# Reading an antibody interface with a DUF4351 protein, mutation by mutation

The starting design was an antibody Fv modelled against a mostly helical surface of the DUF4351 domain-containing protein from Lysinibacillus sp. FSL H8-0500.

Target sequence: MSLVDRWRQEGLEEGLLKGLEKGREEGKAEGLAETTILLLTQKFGTVPLDMKEHITKMDAASLKILFINIFNFTKIEEVKYYLK

Starting Fv: VH: QVQLQESGPGLVKPSETLSLTCTVSGGSSIGRLYSWGWIRQPPGKGLEWIGSIFVGEFTDYNPSLKSRVTISVDTSKNQFSLKMNSMTAADTAVYYCARRGIYIDSSTGTPSFTGFDYWGQGTLVTVSS VL: QSALTQPPSVSGAPGQRVAISCTGSSADSEISYEFHWYQQLPRTAPKLLIYGNGNRASGVPDRFSGSQSGTSASLVITGLQPEDEADYFCQSFDPILGAQVFGTGTKVTVL

Structure prediction before any mutation:
């Protein structure tokens, strides 16, 4: 792992941990939905508008399952199996 | 260097609950950006993922086992645990705990899980009447 | 249910090349897999060799390499050595099942 790659990973860890803490403080579903959409956008570029709208309406339990699986997905289309 | 060690009973009676603990040492914290998992291997057979806990908070389970599995964490002891209800002979296996990290794909700059990079030595659990 | 199918065994003489295939059963064109590979010596835990389709884990010799396309992958061992005799497993996430799935395993024999 290069020094640049290490710095990118450390920044990701800090940002994710801060985003999860913010979600706990502001309301679990709202904060987790925001973080989920940001990560999907960073990973895949554009996230379809209807997908974003669905994610913002999901409850916290469903969002947690979607969130942990972002790092497992290889294509944005795979998110559809986790929209409930 | 990171080390994982399983502990728990090696013999469980049918219908009882298996309880295993994984102790993590060597500088890796359960609450950091890692996924901590349980995987089992019946003697002479392949590997089956049981479930994982991510950043000490989010659990995810193999759907085939979800109804009888619980994974929990004790951050003060840097441990995570597996409880599996209603054990049968088919559950006899070596049980491993293991870790996954996050890596950044150099071509896309996107985060993804690694494979399981650190494993415990495994503990045989026999379910016998 | 989604199995990652591997040949039960492959063999080679020292110094030769062997390849191990890993094939997912999904036909859905909207799914692709990210493959990881493990070596398991007798009576030991698996050891990560390759992650994210082609990245070698720390300390893994460059004679091990991985590649993949869609729902299939290959682990290649060049310059085969006696200590490479082991079981090898692929692993990937199946988004339909919602599970981590391991391959059926391949025994490598060094002749």
């Amino acid at each position: 792992m290069s020094l640049v790659d290490r710095w990118r990973q450390e920044g990701l860890e800090e940002g994710l941990l801060k985003g999860l803490e913010k979600g706990r403080e502001e309301g679990k579903a709202e904060g987790l939905a925001e973080t989920t959409i940001l990560l999907l956008t960073q990973k895949f570029g554009t996230v379809p508008l209807d997908m974003k709208e669905h994610i913002t309406k999901m409850d916290a339990a469903s969002l947690k399952i979607l969130f942990i699986n972002i790092f497992n997905f290889t294509k944005i289309e795979e998110v559809k199996y986790y929209l409930k | 260097q990171v080390q994982l060690q399983e502990s728990g009973p090696g013999l469980v009676k049918p219908s009882e609950t298996l309880s295993l603990t994984c102790t993590v040492s060597g500088g890796s914290s359960i609450g950091r950006l890692y996924s901590w998992g349980w995987i089992r291997q019946p003697p002479g057979k392949g590997l089956e993922w049981i479930g994982s806990i991510f950043v000490g908070e989010f659990t995810d389970y193999n759907p085939s086992l979800k109804s009888r599995v619980t994974i929990s964490v004790d951050t003060s002891k840097n441990q995570f645990s597996l409880k599996m209800n209603s054990m049968t002979a088919a559950d006899t296996a070596v049980y491993y705990c293991a870790r996954r990290g996050i890596y950044i794909d150099s071509s896309t700059g996107t985060p993804s899980f690694t494979g399981f990079d650190y494993w415990g030595q495994g503990t045989l659990v026999t379910v016998s009447s | 249910q989604s199995a990652l199918t591997q040949p039960p065994s492959v063999s080679g003489a020292p110094g030769q090349r062997v390849a191990i295939s890993c094939t997912g059963s999904s036909a859905d064109s909207e799914i692709s897999y990210e493959f990881h590979w493990y070596q398991q010596l007798p009576r030991t835990a698996p050891k990560l060799l390759i992650y994210g389709n082609g990245n070698r884990a720390s300390g893994v010799p460059d004679r091990f390499s991985g590649s993949q396309s869609g729902t299939s992958a290959s682990l290649v061992i060049t310059g085969l050595q006696p200590e490479d005799e082991a079981d090898y497993f692929c692993q990937s996430f199946d988004p339909i099942l919602g599970a981590q799935v391991f391959g059926t395993g391949t025994k490598v024999t060094v002749l």

Residues are numbered sequentially along each chain, without an antibody numbering scheme. All structures and binding effects here are computed estimates that only experiments could confirm.

Heavy-chain CDR-H1 lay along the target helix bearing Leu12, Glu13 and Leu16. CDR-H2 covered target Leu20, Lys64, Phe67 and Ile68, while CDR-H3 gathered around target Phe71 and Asn72 and reached Gln9 and Lys43. The light-chain loops CDR-L1 and CDR-L3 met the target's C-terminal stretch, from Asn69 to Tyr82. Each candidate was made from, and compared with, the best design so far, called the baseline.

## 1. Light-chain P95G

P95G in CDR-L3 ranked worse than the starting design. The proline had rested against target Glu78, with its backbone hydrogen-bonded to target Tyr82. The glycine variant could not be placed reliably, so its contacts are unknown, but trading a rigid ring for the most flexible residue may have loosened the loop.

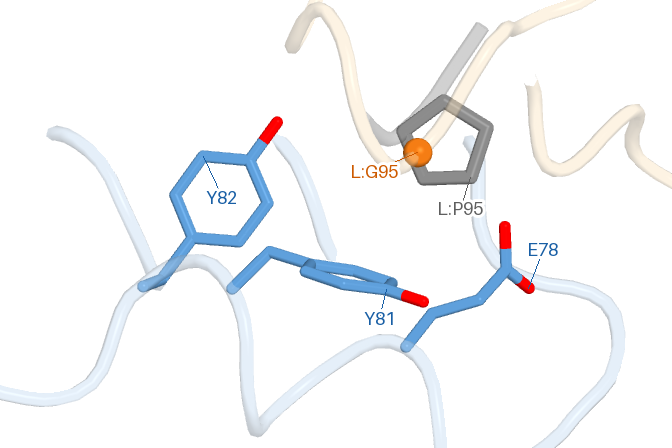
Light-chain P95G near target Glu78, Tyr81 and Tyr82, with the old residue gray, the new one orange and target residues blue. Throughout, dashed lines are the polar contacts of just the one model drawn; the text counts only contacts that most of the models share.

## 2. Heavy-chain R32Q and light-chain G98T

Pairing R32Q in CDR-H1 with G98T in CDR-L3 gave a poorer predicted binder. Glutamine only grazed target Glu13, where arginine had formed a salt bridge, while threonine packed against target Tyr82, which glycine had hardly reached. Heavy-chain Ile102 also lost its backbone hydrogen bond to target Gln9. This candidate could not separate the two mutations' effects.

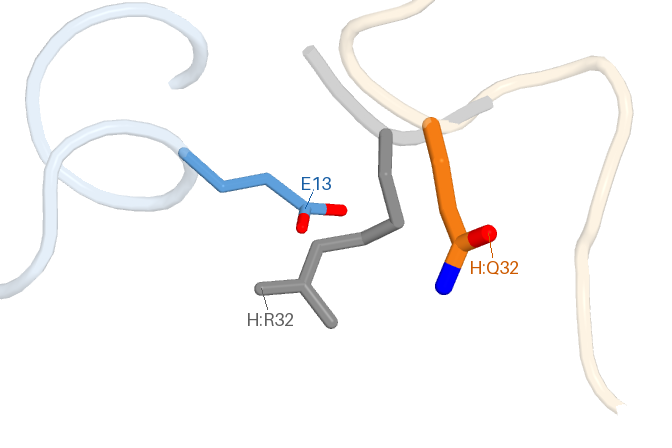
Heavy-chain R32Q beside target Glu13.

## 3. Light-chain G98S

On its own, G98S ranked worse. Glycine had only brushed target Tyr82, and the serine variant had no dependable pose, so contacts offer no explanation. One possibility is that this part of CDR-L3 needs a backbone shape that glycine adopts most easily.

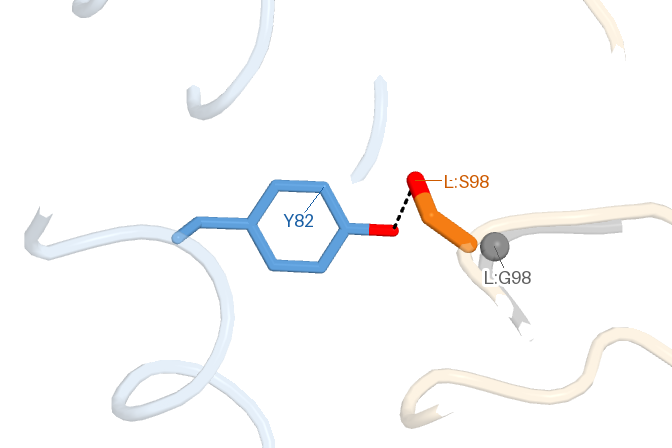
Light-chain G98S beside target Tyr82.

## 4. Light-chain I96Y

I96Y in CDR-L3 left the ranking essentially unchanged and was not kept. Both side chains lay against target Tyr81. Light-chain Pro95 gained contact with that ring too, while heavy-chain Ile102 lost its backbone hydrogen bond to target Gln9. The site apparently accepted an aromatic residue without rewarding it.

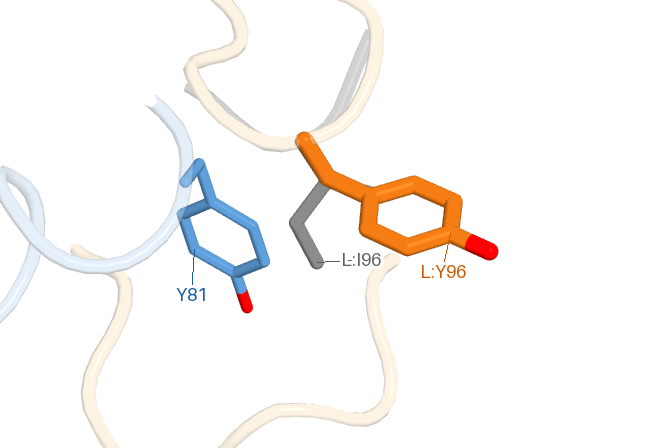
Light-chain I96Y beside target Tyr81.

## 5. Light-chain D28Y and S32W

Together, D28Y and S32W in CDR-L1 were predicted to destabilize the complex. The aspartate had hydrogen-bonded to target Tyr81, and the serine to target Thr74, with backbone bonds to Thr74 and Glu78 as well. No trustworthy pose emerged. Two bulky aromatics may have crowded this polar network, though neither can be blamed individually.

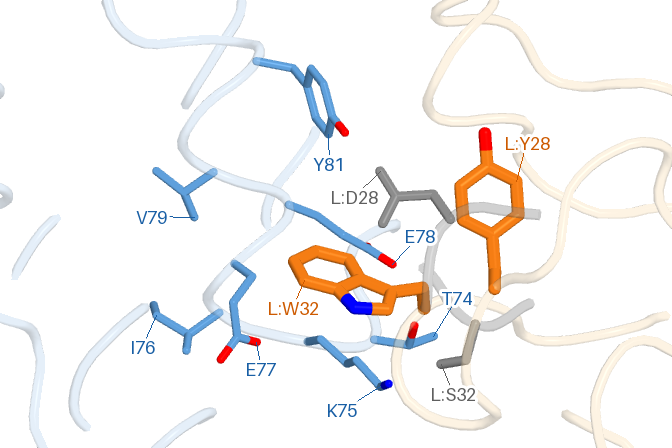
Light-chain D28Y and S32W laid onto the earlier design's pose, near target Thr74, Glu78 and Tyr81.

## 6. Heavy-chain G56F

G56F in CDR-H2 ranked better and became the baseline. Glycine had made no lasting contact, whereas phenylalanine lay against target Leu20, Glu21 and Arg24. Heavy-chain Ile104 also gained contact with target Leu12. Covering a leucine and the aliphatic stems of two charged residues plausibly outweighed the salt bridge lost between heavy-chain Glu57 and target Arg24.

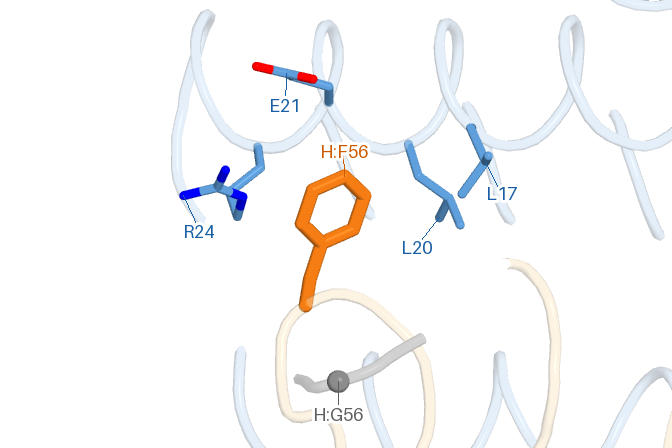
Heavy-chain G56F near target Leu17, Leu20, Glu21 and Arg24, with the old binder laid onto the new pose.

## 7. Heavy-chain F56V

Changing the same position with F56V produced a poorer predicted binder. Valine left target Leu20 and Glu21 and scarcely reached Arg24. Heavy-chain Val55 picked up Leu20, and heavy-chain Glu57 formed salt bridges with target Arg24 and Lys64, but other contacts disappeared. Hydrophobicity alone seemed insufficient here without the reach and broad face of a ring.

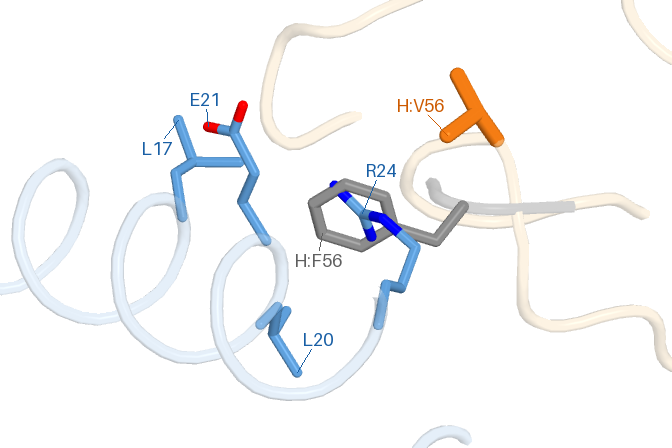
Heavy-chain F56V near target Leu17, Leu20, Glu21 and Arg24.

## 8. Heavy-chain R32Y

The R32Y candidate ranked worse. Tyrosine made only glancing contact with target Glu13 in place of the salt bridge, and heavy-chain Phe58 lost its packing against target Ile68. The cost could have come from the missing charge or from accommodating a stiff, bulky ring.

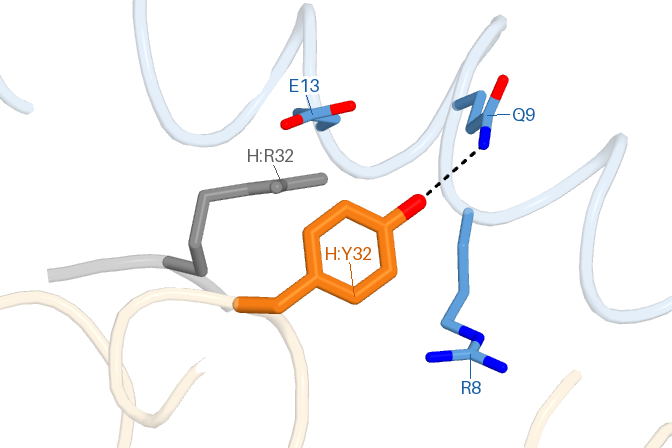
Heavy-chain R32Y near target Arg8, Gln9 and Glu13.

## 9. Heavy-chain R100W

R100W in CDR-H3 was predicted to destabilize the complex severely. Arginine had hydrogen-bonded to target Asn72, which tryptophan hardly touched. Heavy-chain Phe58 and Phe113 both came away from target Ile68, suggesting that the large indole also disturbed nearby packing. A new salt bridge from heavy-chain Arg32 to target Glu14 did not compensate.

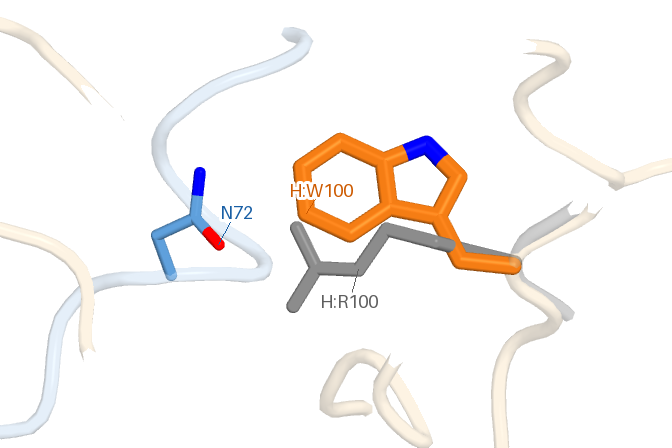
Heavy-chain R100W beside target Asn72.

## 10. Heavy-chain F58I and light-chain S32G

Combining F58I in CDR-H2 with S32G in CDR-L1 gave a better predicted binder, and both were carried forward. Isoleucine kept phenylalanine's contacts with target Lys64 and Ile68 but dropped target Leu32. Glycine made a backbone hydrogen bond to target Glu78 in place of serine's bonds to Thr74.

Elsewhere, target Ile68 gained heavy-chain Asp60 as a neighbor and lost heavy-chain Phe113, and light-chain Asp28 lost its bond to target Tyr81. Smaller residues may have let the loops settle more comfortably, but the contacts do not clearly explain the gain, and the credit belongs to the pair.

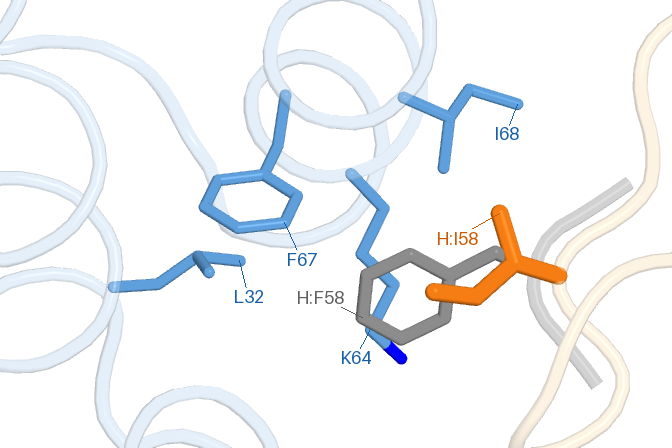
Heavy-chain F58I near target Leu32, Lys64, Phe67 and Ile68.

## 11. Heavy-chain R100I

R100I ranked worse than the new baseline. Isoleucine has no side-chain hydrogen-bond donor for target Asn72 and made no persistent target contact. CDR-H3 gained packing against target Leu39, Lys43 and Ile68, although heavy-chain Pro111 lost its backbone bond to Lys43. Taken with the tryptophan result, this suggested that arginine's long, polar reach mattered.

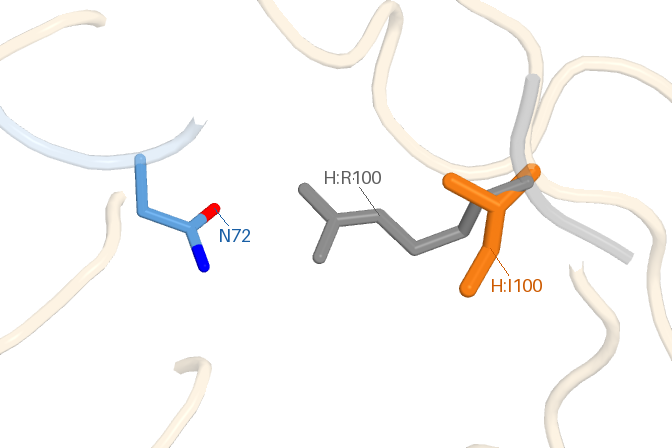
Heavy-chain R100I beside target Asn72.

## 12. Light-chain F93S

With F93S in CDR-L3, the Fv was a poorer predicted binder. Phenylalanine had spanned target Asn69, Asn72, Phe73 and Tyr82, but serine touched only Asn72. Light-chain Gln100 also lost its hydrogen bond to that asparagine. Serine probably left this site underfilled, a loss that extra CDR-H3 packing did not offset.

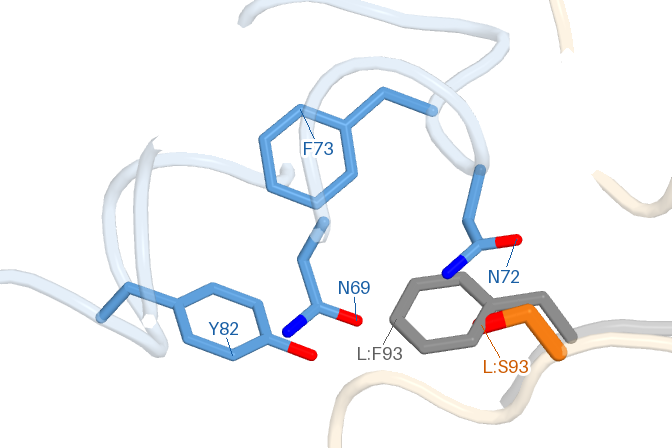
Light-chain F93S near target Asn69, Asn72, Phe73 and Tyr82.

## 13. Heavy-chain P111V and light-chain G98D

The candidate carrying P111V in CDR-H3 and G98D in CDR-L3 ranked worse. Valine preserved the contact with target Phe71 and the backbone bond to Lys43, while exchanging target Leu39 for Leu12. Aspartate added packing and a hydrogen bond to target Tyr82, and light-chain Asp28 gained polar contacts, though heavy-chain Asp60 lost its bond to target Asn69. Contacts alone do not account for the result; replacing proline and glycine may have changed the loops' preferred shapes.

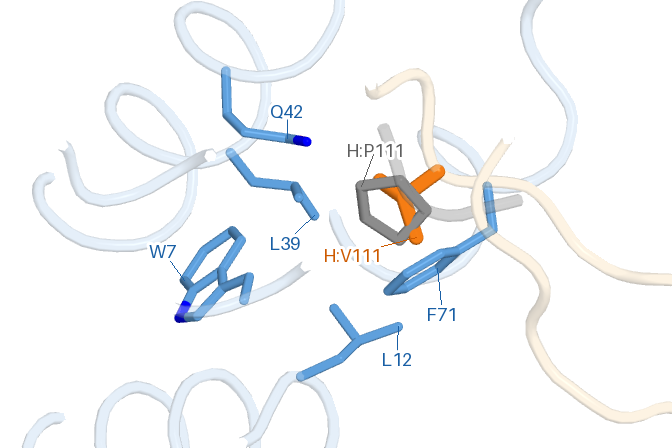
Heavy-chain P111V near target Leu12, Leu39, Gln42 and Phe71.

## 14. Heavy-chain R32G

R32G ranked about level with the baseline, so arginine stayed. Glycine gave up the packing and salt bridge with target Glu13, while heavy-chain Phe56 gained contact with target Leu17. The bridge therefore looked dispensable in this background, making lost charge alone a weak explanation for the earlier tyrosine result.

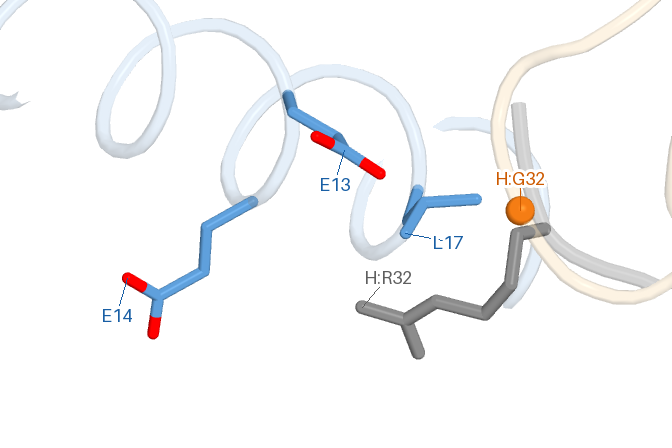
Heavy-chain R32G near target Glu13, Glu14 and Leu17.

## 15. Heavy-chain T110A

T110A in CDR-H3 was predicted to stabilize the complex and joined the baseline. Alanine sat against target Lys43 as threonine had. Neighboring heavy-chain Gly109 gained a backbone hydrogen bond to target Gln42, heavy-chain Phe54 gained contact with target Phe67, and heavy-chain Ile104 moved from target Leu12 to Gln9. Removing a branched side chain may have helped the loop seat itself.

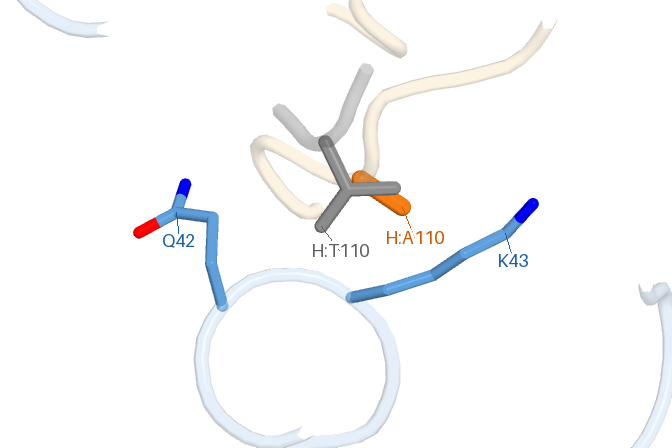
Heavy-chain T110A beside target Gln42 and Lys43.

## 16. Light-chain F93H

F93H made no appreciable difference to the ranking and was not adopted. Histidine retained packing against target Asn72, Phe73 and Tyr82 and hydrogen-bonded to Asn69 and Tyr82. Meanwhile, light-chain Gly32 and Gln100 lost their bonds to target Thr74 and Asn72, respectively. Set beside the serine result, this pointed to a flat ring as the useful feature.

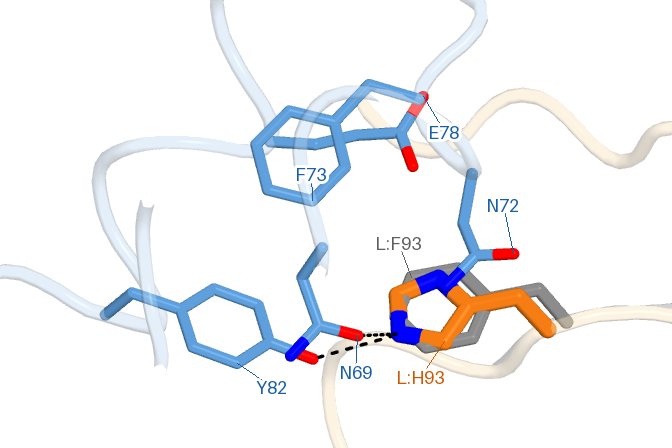
Light-chain F93H near target Asn69, Asn72, Phe73 and Tyr82.

## 17. Heavy-chain T59P and light-chain G32E

T59P in CDR-H2 plus G32E in CDR-L1 ranked far worse. Threonine had only skimmed target Ile65 and Ile68, while the glycine backbone had bonded to target Thr74 and Glu78. The variant's placement was too uncertain to interpret. Proline could have distorted the backbone, and glutamate could have been repelled by target Glu78, but neither was tested alone.

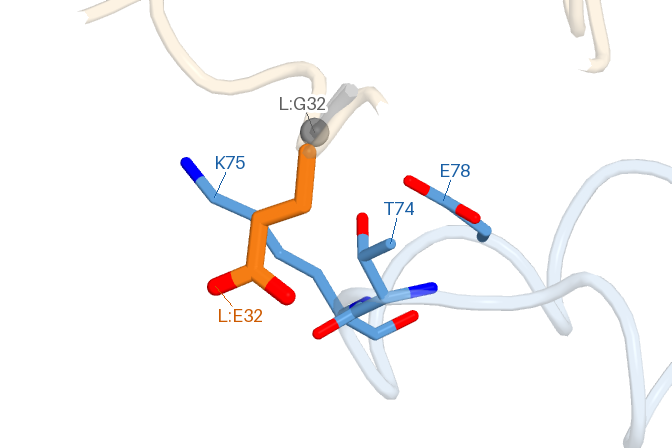
Light-chain G32E laid onto the earlier design's pose, near target Thr74, Lys75 and Glu78.

## 18. Heavy-chain I58T

I58T yielded a much poorer predicted binder. Threonine kept contact with target Lys64 but lost Ile68. Heavy-chain Phe54 also left target Phe67, and CDR-H3 lost backbone bonds to target Gln9 and Gln42. A shorter, polar side chain apparently could not sustain a hydrophobic contact that supported the wider interface.

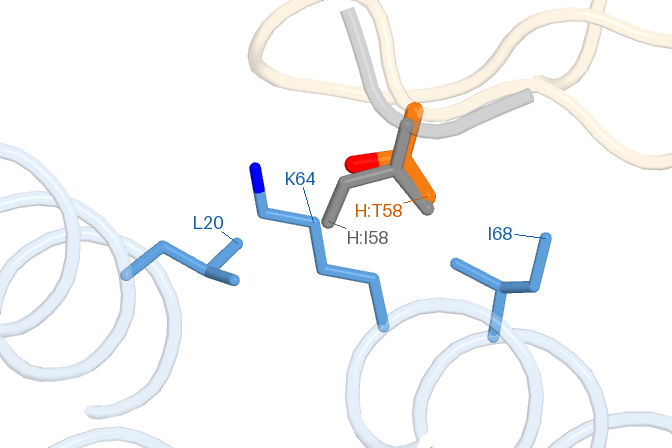
Heavy-chain I58T near target Leu20, Lys64 and Ile68.

## The final design and what the target wants

Candidate 15 was the best overall and ranked far better than the start. It carried heavy-chain G56F, F58I and T110A with light-chain S32G, and its interface was predicted with confidence.

Final Fv: VH: QVQLQESGPGLVKPSETLSLTCTVSGGSSIGRLYSWGWIRQPPGKGLEWIGSIFVFEITDYNPSLKSRVTISVDTSKNQFSLKMNSMTAADTAVYYCARRGIYIDSSTGAPSFTGFDYWGQGTLVTVSS VL: QSALTQPPSVSGAPGQRVAISCTGSSADSEIGYEFHWYQQLPRTAPKLLIYGNGNRASGVPDRFSGSQSGTSASLVITGLQPEDEADYFCQSFDPILGAQVFGTGTKVTVL

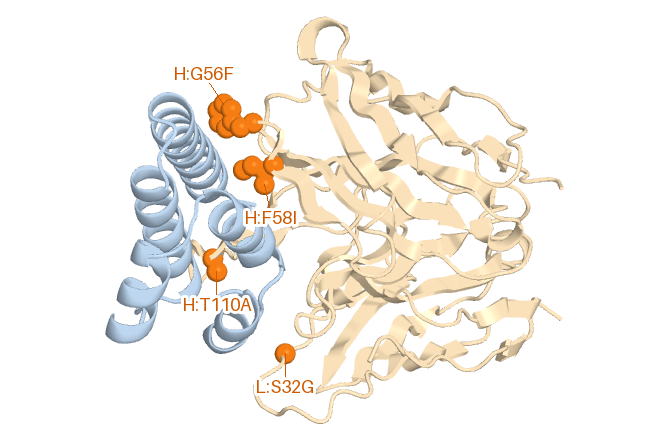
The final complex, with the target pale blue, the binder pale orange and side chains that differ from the start as orange spheres.

The predictions favored hydrophobic coverage from CDR-H2: an aromatic at heavy-chain 56 across target Leu17, Leu20, Glu21 and Arg24, and a nonpolar residue such as isoleucine at heavy-chain 58 against target Ile68. Around target Asn72, they favored hydrogen-bonding heavy-chain Arg100 and a ring at light-chain 93, either phenylalanine or histidine. Heavy-chain Phe54, Ile102, Pro111 and Phe113 surrounded target Phe71, though none was tested alone.

Elsewhere, the predictions favored compact residues: heavy-chain Ala110, light-chain Pro95 and Gly98, and, on paired evidence only, light-chain Gly32. Heavy-chain 32 tolerated glycine, and light-chain 96 tolerated tyrosine. The changes to avoid were replacing the key rings with small residues, making heavy-chain 58 polar, putting hydrophobic residues at heavy-chain 100 or tyrosine at heavy-chain 32, and probably crowding CDR-L1 with bulky or acidic side chains.